Editing a minibinder against ribonuclease VapC

The binder covers a stretch of helices, loops and a little strand on VapC, a ribonuclease from Mycobacteriaceae, where arginines lie among leucines and alanines. This helical, 90-residue minibinder meets the surface mainly with its third helix, helped by its first helix and a loop.

Target sequence: MGRSSTTTRSGSYGLAINAEHVLVDTSAALALAQRENPFHRAARARLLSCRRGMSGHAAVELLSVLTRLPPPQRLSPAAALRLEVTNFPDSRFLSATDTADLLQEFVQAGLAGGALYDGLVGAAAREHKLPLITCDRRAEPTYRVLGVTYELLLPHGGAT

Starting binder: SEEEKKEKLKKAVAKFLDKVDKLEDKVDKVLKSGDKEEKEKVFEEVEKAVEELGKALAEFEEFKDEKDYWMLAFLYGMANFDLELLKYNN

Predicted complex (target, then binder):
Amino acid sequence: MGRSSTTTRSGSYGLAINAEHVLVDTSAALALAQRENPFHRAARARLLSCRRGMSGHAAVELLSVLTRLPPPQRLSPAAALRLEVTNFPDSRFLSATDTADLLQEFVQAGLAGGALYDGLVGAAAREHKLPLITCDRRAEPTYRVLGVTYELLLPHGGAT
Amino acid sequence: SEEEKKEKLKKAVAKFLDKVDKLEDKVDKVLKSGDKEEKEKVFEEVEKAVEELGKALAEFEEFKDEKDYWMLAFLYGMANFDLELLKYNN
């Protein structure tokens, strides 16, 4: 009686406790930063134990948004930068890459208007092969067409 | 030992998770109420928490690959955010 045996490498206990490195777009970053954000609980649960960074253009976009919020959420530019760096210390950016080739890809993919900025965000995550966490369903078509590995968060209790 | 330090890190995370959760409630209340005396009291509590969390992160820096380290870093980030909100909107 023949018996086929495949030795499977046992799981690495150390890997189970190591932090996952993830990138966020502006929607997920705001969700984490703002307690009253509908996605706050979902972002906290997903990101609490992760090594976190901003994905490309989203780093600049977060600063813009935080400095333009109405009181009492408005921050000075210096405070907004401190918040960003403190909460997202492992950001990744597009390399000194051929932007003309990337723009051609965006146009061929049908990206227009605000979706072009989502393209920049997604392209950074794709280049670094890191998962992108987003709360923005409107960005999904862009991330999908560019082949970005992404995860969409849903609001806790609101998504039933 | 490394094992003893990891256990100390886990205990620090549990401690600061509880402390920061309670501070979040206080910050939310004082930002809504606008009570100046309570804002000042909460500001001092948050400021102390930021200082303590910063020292804890420095103490456990060798564990930057660990989930528990990043949970501690998260709590530090939240406390810093609260501090800046109280400063700017005071």
């Amino acid at each position: 009686m023949g018996r086929s045996s495949t030795t499977t490498r046992s799981g690495s206990y150390g890997l189970a406790i190591n932090a996952e490195h993830v990138l966020v777009d502006t929607s997920a970053a705001l969700a984490l930063a703002q307690r009253e954000n509908p996605f706050h609980r979902a972002a906290r649960a997903r990101l609490l134990s992760c090594r976190r960074g901003m994905s490309g253009h989203a780093a600049v976009e977060l600063l813009s948004v935080l400095t333009r919020l109405p009181p009492p959420q408005r921050l000075s530019p210096a405070a907004a930068l401190r918040l960003e760096v403190t909460n997202f210390p492992d950001s990744r950016f597009l390399s000194a890459t051929d932007t003309a080739d990337l723009l051609q890809e965006f146009v061929q993919a049908g990206l227009a208007g605000g979706a072009l900025y989502d393209g920049l965000v997604g392209a950074a995550a794709r280049e670094h092969k890191l998962p992108l966490i987003t709360c923005d369903r409107r960005a999904e078509p862009t991330y999908r067409v560019l082949g970005v590995t992404y995860e969409l968060l849903l609001p806790h209790g609101g998504a039933t | 030992s490394e094992e003893e330090k990891k256990e100390k890190l886990k205990k620090a995370v549990a401690k600061f998770l509880d402390k920061v959760d309670k501070l979040e409630d206080k910050v939310d209340k004082v930002l809504k109420s606008g009570d100046k005396e309570e804002k000042e009291k909460v500001f001092e509590e948050v400021e102390k928490a930021v200082e303590e969390l910063g020292k804890a992160l420095a103490e456990f820096e060798e564990f930057k690959d660990e989930k528990d380290y990043w949970m501690l870093a998260f709590l530090y980030g939240m406390a810093n955010f609260d501090l800046e909100l109280l400063k700017y909107n005071n």

All structures and binding outcomes here are computed, and none has been measured. Each step edits the best design so far and is compared with it. Edited residues belong to the binder, and the residues they touch belong to the target.

The first step is Asp65Phe/Asn89Phe. Asp65, in the loop, shares a backbone hydrogen bond with Ala19, while Asn89 bonds to the backbone of Pro72. Predicted binding is essentially unchanged, and neither edit stays. Phe65 keeps the backbone bond and leans on Arg51, but Phe89 finds no lasting partner, so gain and loss may cancel.

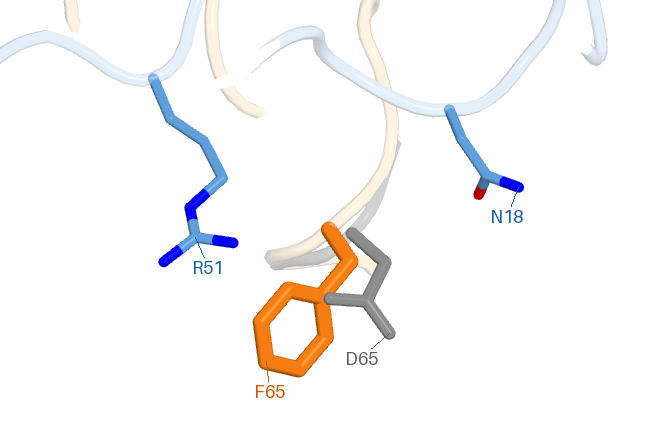
Asp65Phe near target Asn18 and Arg51, with the old side chain gray, the new one orange and target residues blue. The close-ups each come from a single predicted structure, whose polar contacts are dashed; the description keeps to bonds found in a majority of the models.

Lys6Arg/Lys32Arg changes first-helix lysines that only graze Ile17 and Glu36, respectively. It comes out ahead in the prediction, and both edits carry forward. Arg6 brushes Tyr13 and Ile17, and Arg32 holds no contact, which does little to explain the gain.

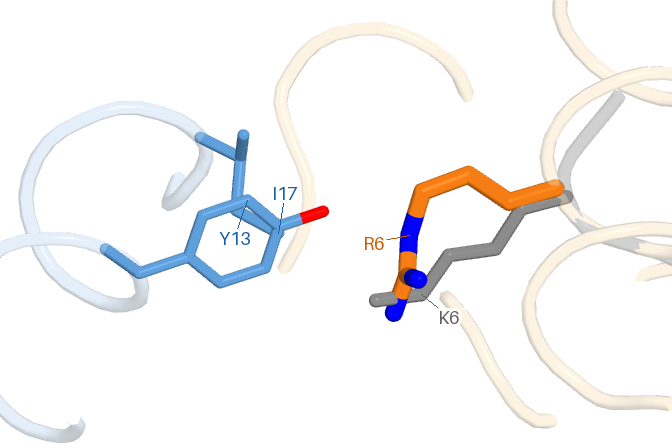
Lys6Arg with target Tyr13 and Ile17.

Next is Lys67Tyr/Phe81Met. Lys67 hydrogen-bonds to the backbones of Ala16 and Ile17 and lies against Asn18 and Ser49; Phe81 rests on Ala33 and Leu83. Predicted affinity decreases sharply, and the pair is dropped. Met81 keeps the same partners, whereas Tyr67 loses both hydrogen bonds, making it the likelier culprit.

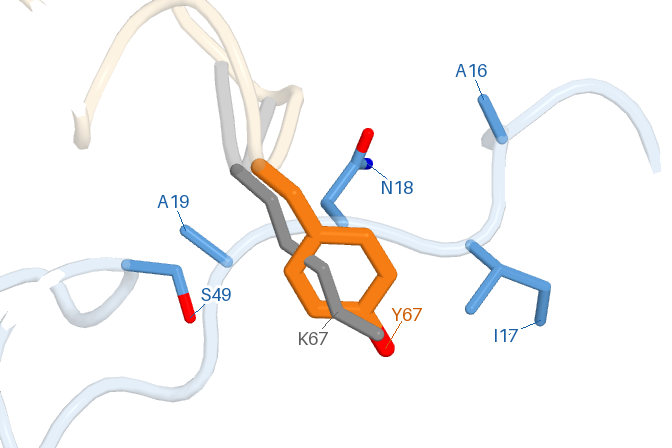
Lys67Tyr with target Ala16, Ile17, Asn18 and Ser49.

Phe81Glu/Glu84Phe replaces that same phenylalanine and a glutamate salt-bridged to Arg82. The variant scores below the best design so far and is discarded. Phe84 touches Ala79 and Arg82 without pairing charges, and Glu81 puts an acid against nonpolar Ala33 and Leu83. Either could be costly.

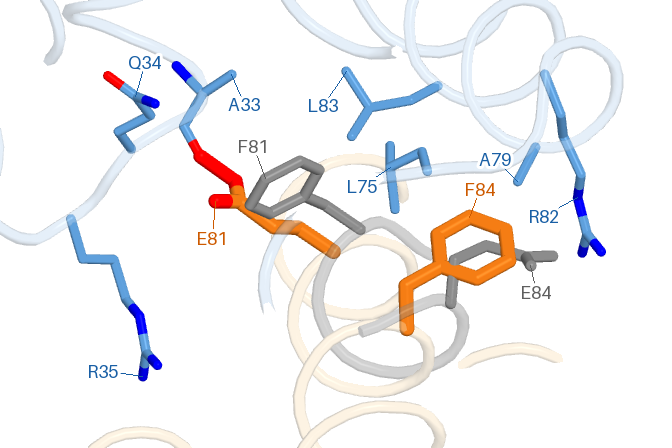
Phe81Glu/Glu84Phe with target Ala33, Ala79, Arg82 and Leu83.

Asn80Val/Phe81Thr again removes the ring at 81, along with an asparagine touching Thr86. Predicted binding is improved, and both edits are kept. Val80 reaches Arg82 as well as Thr86, while Thr81 stays on Leu83 and hydrogen-bonds to Asn87. Threonine's methyl and hydroxyl may suit this mixed patch, though valine could share the credit.

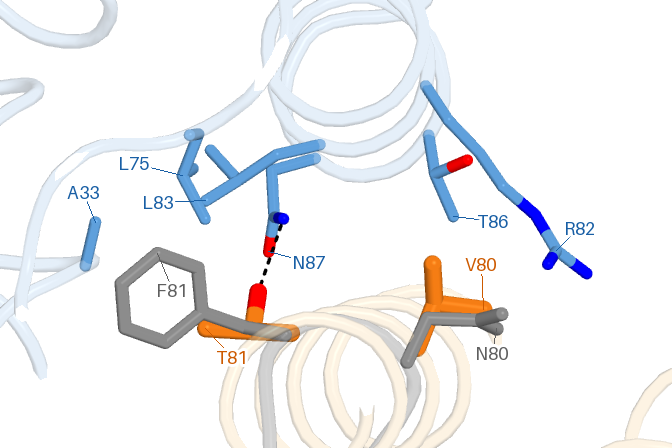
Asn80Val/Phe81Thr with target Arg82, Leu83, Thr86 and Asn87.

In Phe74Arg/Glu84Gln, the outgoing phenylalanine sits among Leu32, Arg44, Leu48 and Arg52, and the glutamate pairs with Arg82. The edits are predicted to destabilize the complex greatly and are rejected. The binder shifts, and neither new residue keeps a steady partner. Adding positive charge between arginines while removing a salt bridge is a plausible cause.

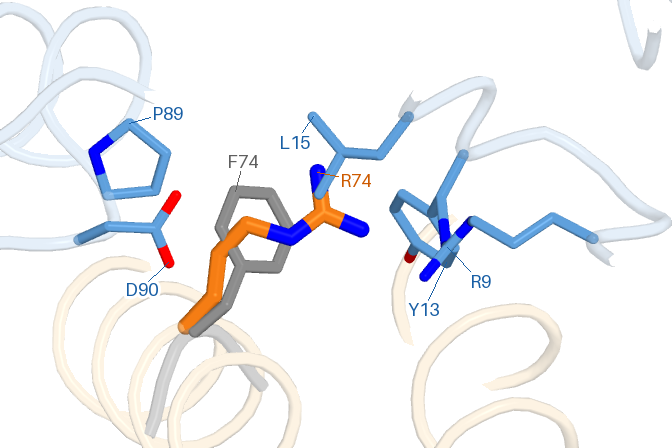
Phe74Arg near target Tyr13, Leu15 and Pro89, with the old binder laid onto the new pose.

Glu24Met/Leu75Tyr/Tyr88Ala replaces a glutamate salt-bridged to Arg35 and two residues that have no steady partners at this point. Predicted affinity increases, so all three carry forward. Met24 lies along Arg35, whose salt bridge with binder Asp25 gives way to one with binder Asp82. Tyr75 grazes Arg44 and Leu48, and Ala88 brushes target Arg74 and Leu75. Nonpolar contact with arginine's long stem may help, but the edits cannot be separated.

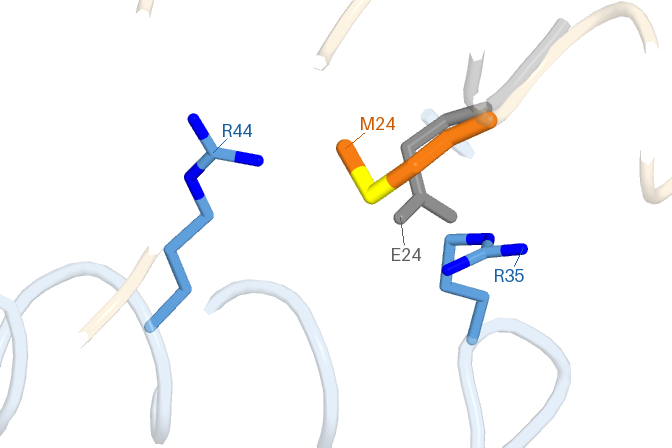
Glu24Met with target Arg35 and Arg44.

Val80Ala/Glu84Tyr alters the valine on Arg82 and Thr86 and the glutamate paired with Arg82. It comes out behind in the prediction and is set aside. Ala80 hardly reaches Thr86, and Tyr84 lies on Arg82 and Leu83 with no salt bridge. Thinner packing and lost charge pairing may both matter.

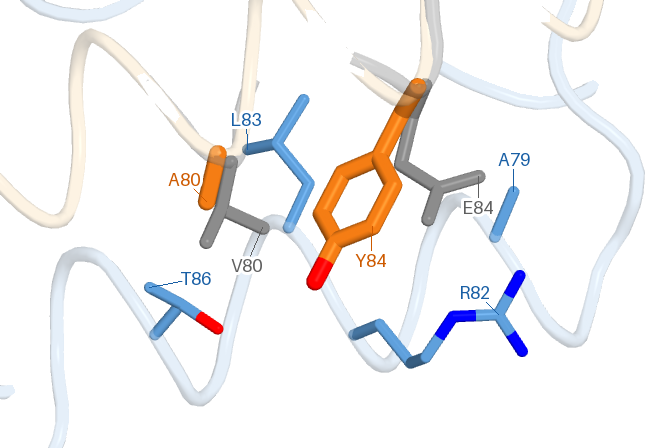
Val80Ala/Glu84Tyr with target Ala79, Arg82, Leu83 and Thr86.

Asp28Met/Ala88Leu takes an aspartate that pairs with Arg35 but sits near the like-charged Glu36, and the alanine beside target Arg74 and Leu75. Predicted binding is reduced, and neither is kept. Met28 touches Arg35, and Leu88 meets target Leu75. The lost salt bridge or extra bulk at 88 might be responsible.

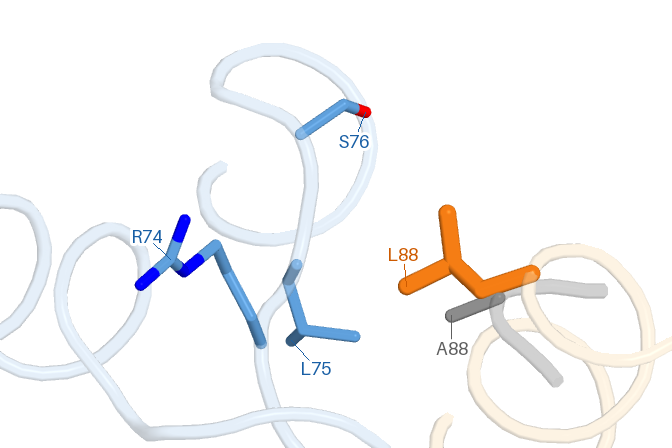
Ala88Leu with target Arg74, Leu75 and Ser76.

Trp70Gln/Phe74Gly removes two large rings: the tryptophan spanning Ala19, Ser49, Cys50, Arg51 and Pro89, and the phenylalanine by Leu48. It scores about level with the best design so far, which stands. Gln70 keeps all those partners except Pro89, while Gly74 makes only faint contact. A new backbone bond from binder Met71 to Leu48 may compensate.

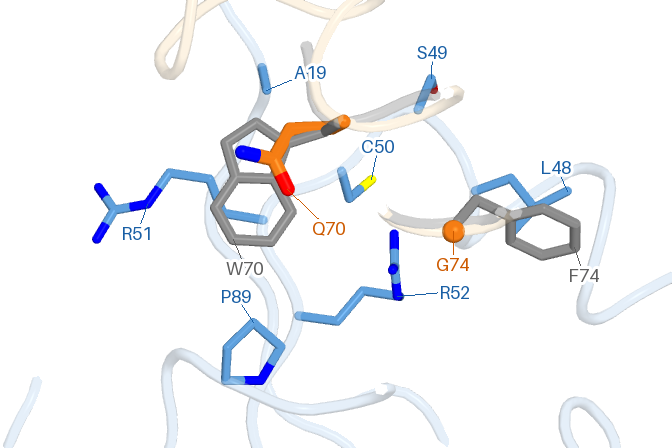
Trp70Gln/Phe74Gly with target Ala19, Leu48, Ser49, Arg51 and Pro89.

Lys64Glu/Trp70Gln/Met78Leu combines the tryptophan edit with changes to a loop lysine lacking steady contacts and a methionine grazing Leu32 and Asn87. Predicted binding holds steady, and nothing is adopted. Glu64 gains a backbone hydrogen bond with Arg51, Leu78 remains marginal, and Gln70 again seems to cover enough of tryptophan's site.

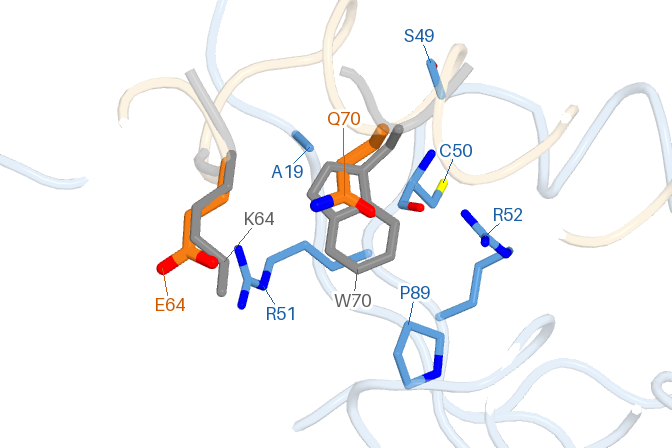
Lys64Glu/Trp70Gln with target Ala19, Ser49, Cys50 and Arg51.

Trp70Arg/Ala88Tyr revisits the tryptophan over Ser49 to Arg51 and the alanine near target Leu75. Predicted affinity decreases, so the pair is dropped. Arg70 forms a salt bridge with target Asp90 but also lies against the positive Arg51, and Tyr88 touches Ser76. Repulsion could contribute, as could size at 88, since leucine there also accompanied a decline.

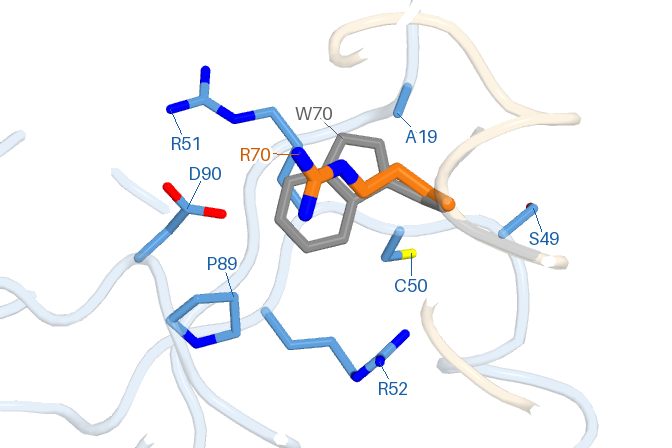
Trp70Arg with target Ser49, Arg51 and Asp90.

Trp70Gln/Met78Leu edits the same tryptophan and the methionine near Leu32, this time leaving Lys64 alone. Predicted binding is unchanged, as is the best design so far. Leu78 settles on Leu32, and Gln70 behaves as before. The similar result with and without Glu64 suggests that its backbone bond adds little.

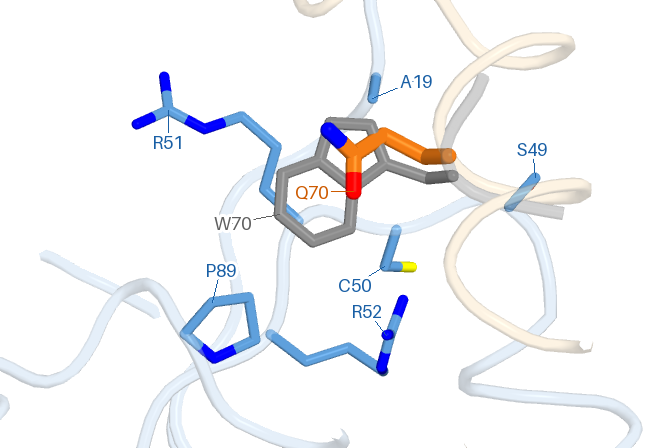
Trp70Gln with target Ala19, Ser49, Cys50, Arg51 and Pro89.

Arg6Thr/Asp21Tyr/Leu85Ile changes an arginine brushing Ile17, an aspartate paired with Arg44, and a leucine grazing Gln73 and target Leu75. The prediction is roughly a tie, and the edits are left behind. Thr6 and Ile85 lose touch, and binder Asn89 leaves Pro72. Tyr21 rests against Arg44, perhaps making up for the salt bridge.

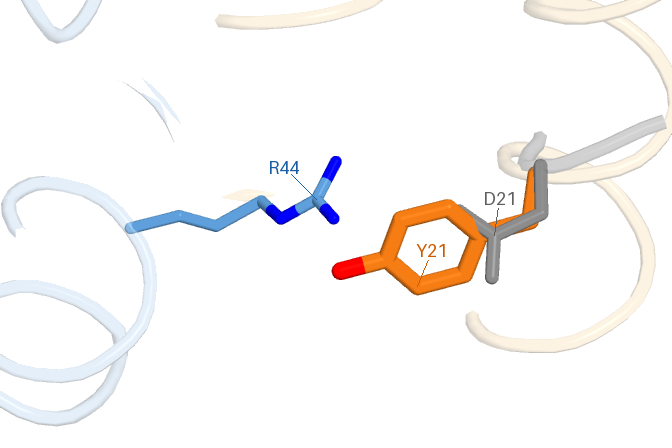
Asp21Tyr with target Arg44.

Asp28Ser/Phe74Leu shrinks the aspartate paired with Arg35 and the ring among Leu32, Arg44, Leu48 and Arg52. Predicted affinity is about the same, so neither stays. Leu74 still meets Leu48 and Arg52. Ser28 hardly touches Arg35, but binder Asp25 takes up a salt bridge there, suggesting that nearby acids can cover for one another.

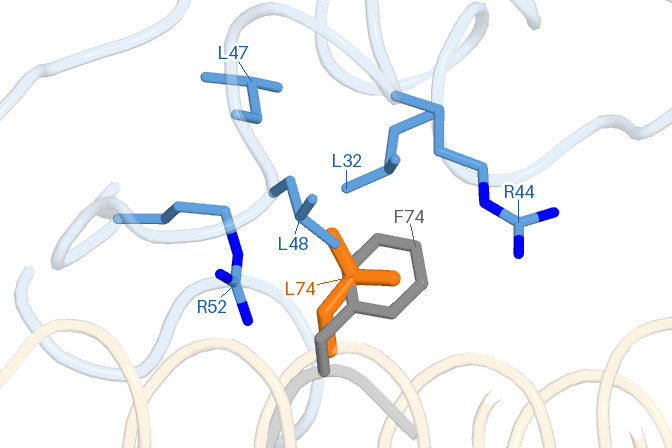
Asp28Ser/Phe74Leu, shown at position 74 with target Leu32, Arg44, Leu48 and Arg52.

Glu66Ser/Tyr75Val replaces a loop glutamate resting on Ile17 and the tyrosine skimming Arg44 and Leu48. It scores level with the best design so far and is not adopted. Ser66 brushes Ile17 through Ala19, Val75 loses contact, and binder Asp65 loses a salt bridge to Arg51. These interactions appear dispensable.

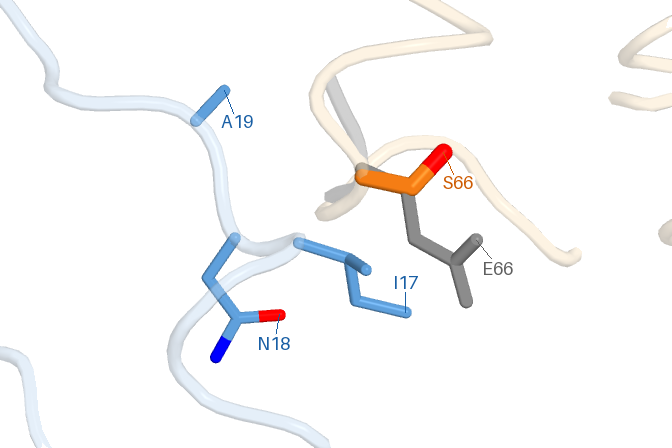
Glu66Ser with target Ile17, Asn18 and Ala19.

Met24Gly/Tyr76Gln/Gly77His alters the methionine on Arg35, the tyrosine on Thr86, and a glycine with a backbone hydrogen bond to Asn87. It falls far behind in the prediction and is discarded. The binder can no longer be placed reliably, so its contacts are unknown. Histidine may not fit where glycine approaches so closely, though lost packing or a helix weakened by Gly24 could also be to blame.

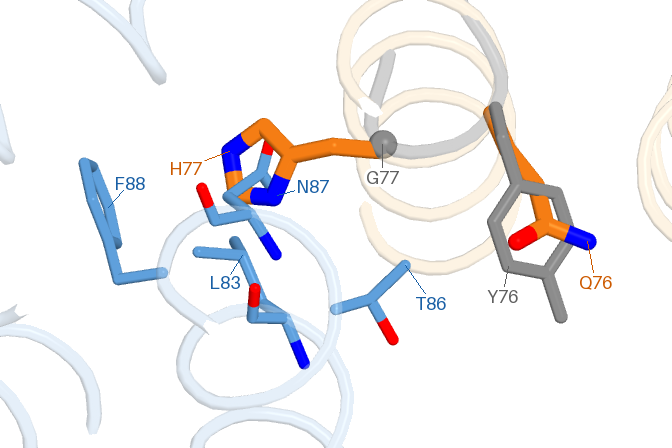
Tyr76Gln/Gly77His with target Leu83, Thr86 and Asn87, the variant laid onto the earlier design's pose.

Val27Phe/Tyr75His changes light contacts, valine's with Arg35 and tyrosine's with Arg44 and Leu48. Predicted binding is reduced, and both are rejected. Phe27 finds no partner, His75 grazes the same residues, and binder Asn89 loses its hydrogen bond to Pro72. The contacts offer no clear explanation.

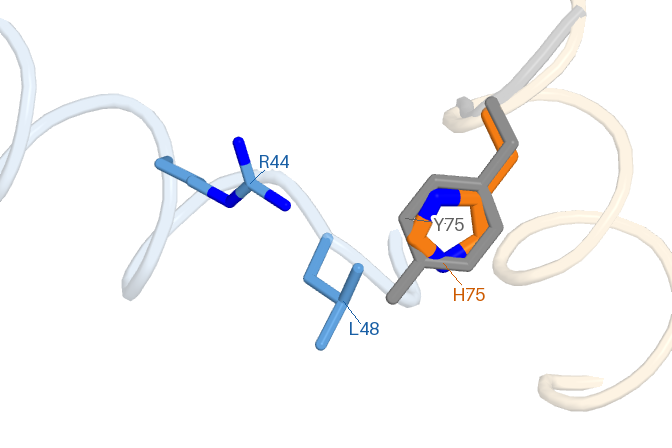
Tyr75His with target Arg44 and Leu48.

The best design overall carries Lys6Arg/Glu24Met/Lys32Arg/Leu75Tyr/Asn80Val/Phe81Thr/Tyr88Ala. It scores far above the start, with a confidently predicted interface.

Final binder: SEEEKREKLKKAVAKFLDKVDKLMDKVDKVLRSGDKEEKEKVFEEVEKAVEELGKALAEFEEFKDEKDYWMLAFYYGMAVTDLELLKANN

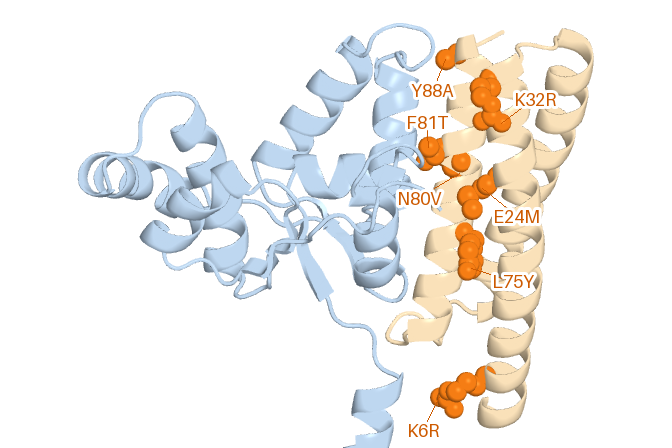
The final complex, with the target pale blue, the binder pale orange and side chains that differ from the start as orange spheres.

Since edits always came in groups, what this target wants is an inference. The predictions favor a third helix with Lys67 bonded to the backbone of target Ala16 and Ile17, Tyr76 on target Thr86, and a tiny residue at 77 beside target Asn87. They also favor compact, branched Val80 and Thr81, the latter offering target Asn87 a hydrogen bond. An acid at 84 seems to suit target Arg82, as every variant lacking it fell behind. Around target Arg35, the favored arrangement is methionine at 24 with acids nearby.

Binder positions 70 and 74 cover much of the surface yet tolerate smaller, uncharged side chains. The predictions argue against arginine at either, where target arginines are close, and against a ring at 67 or added bulk at 77 and 88.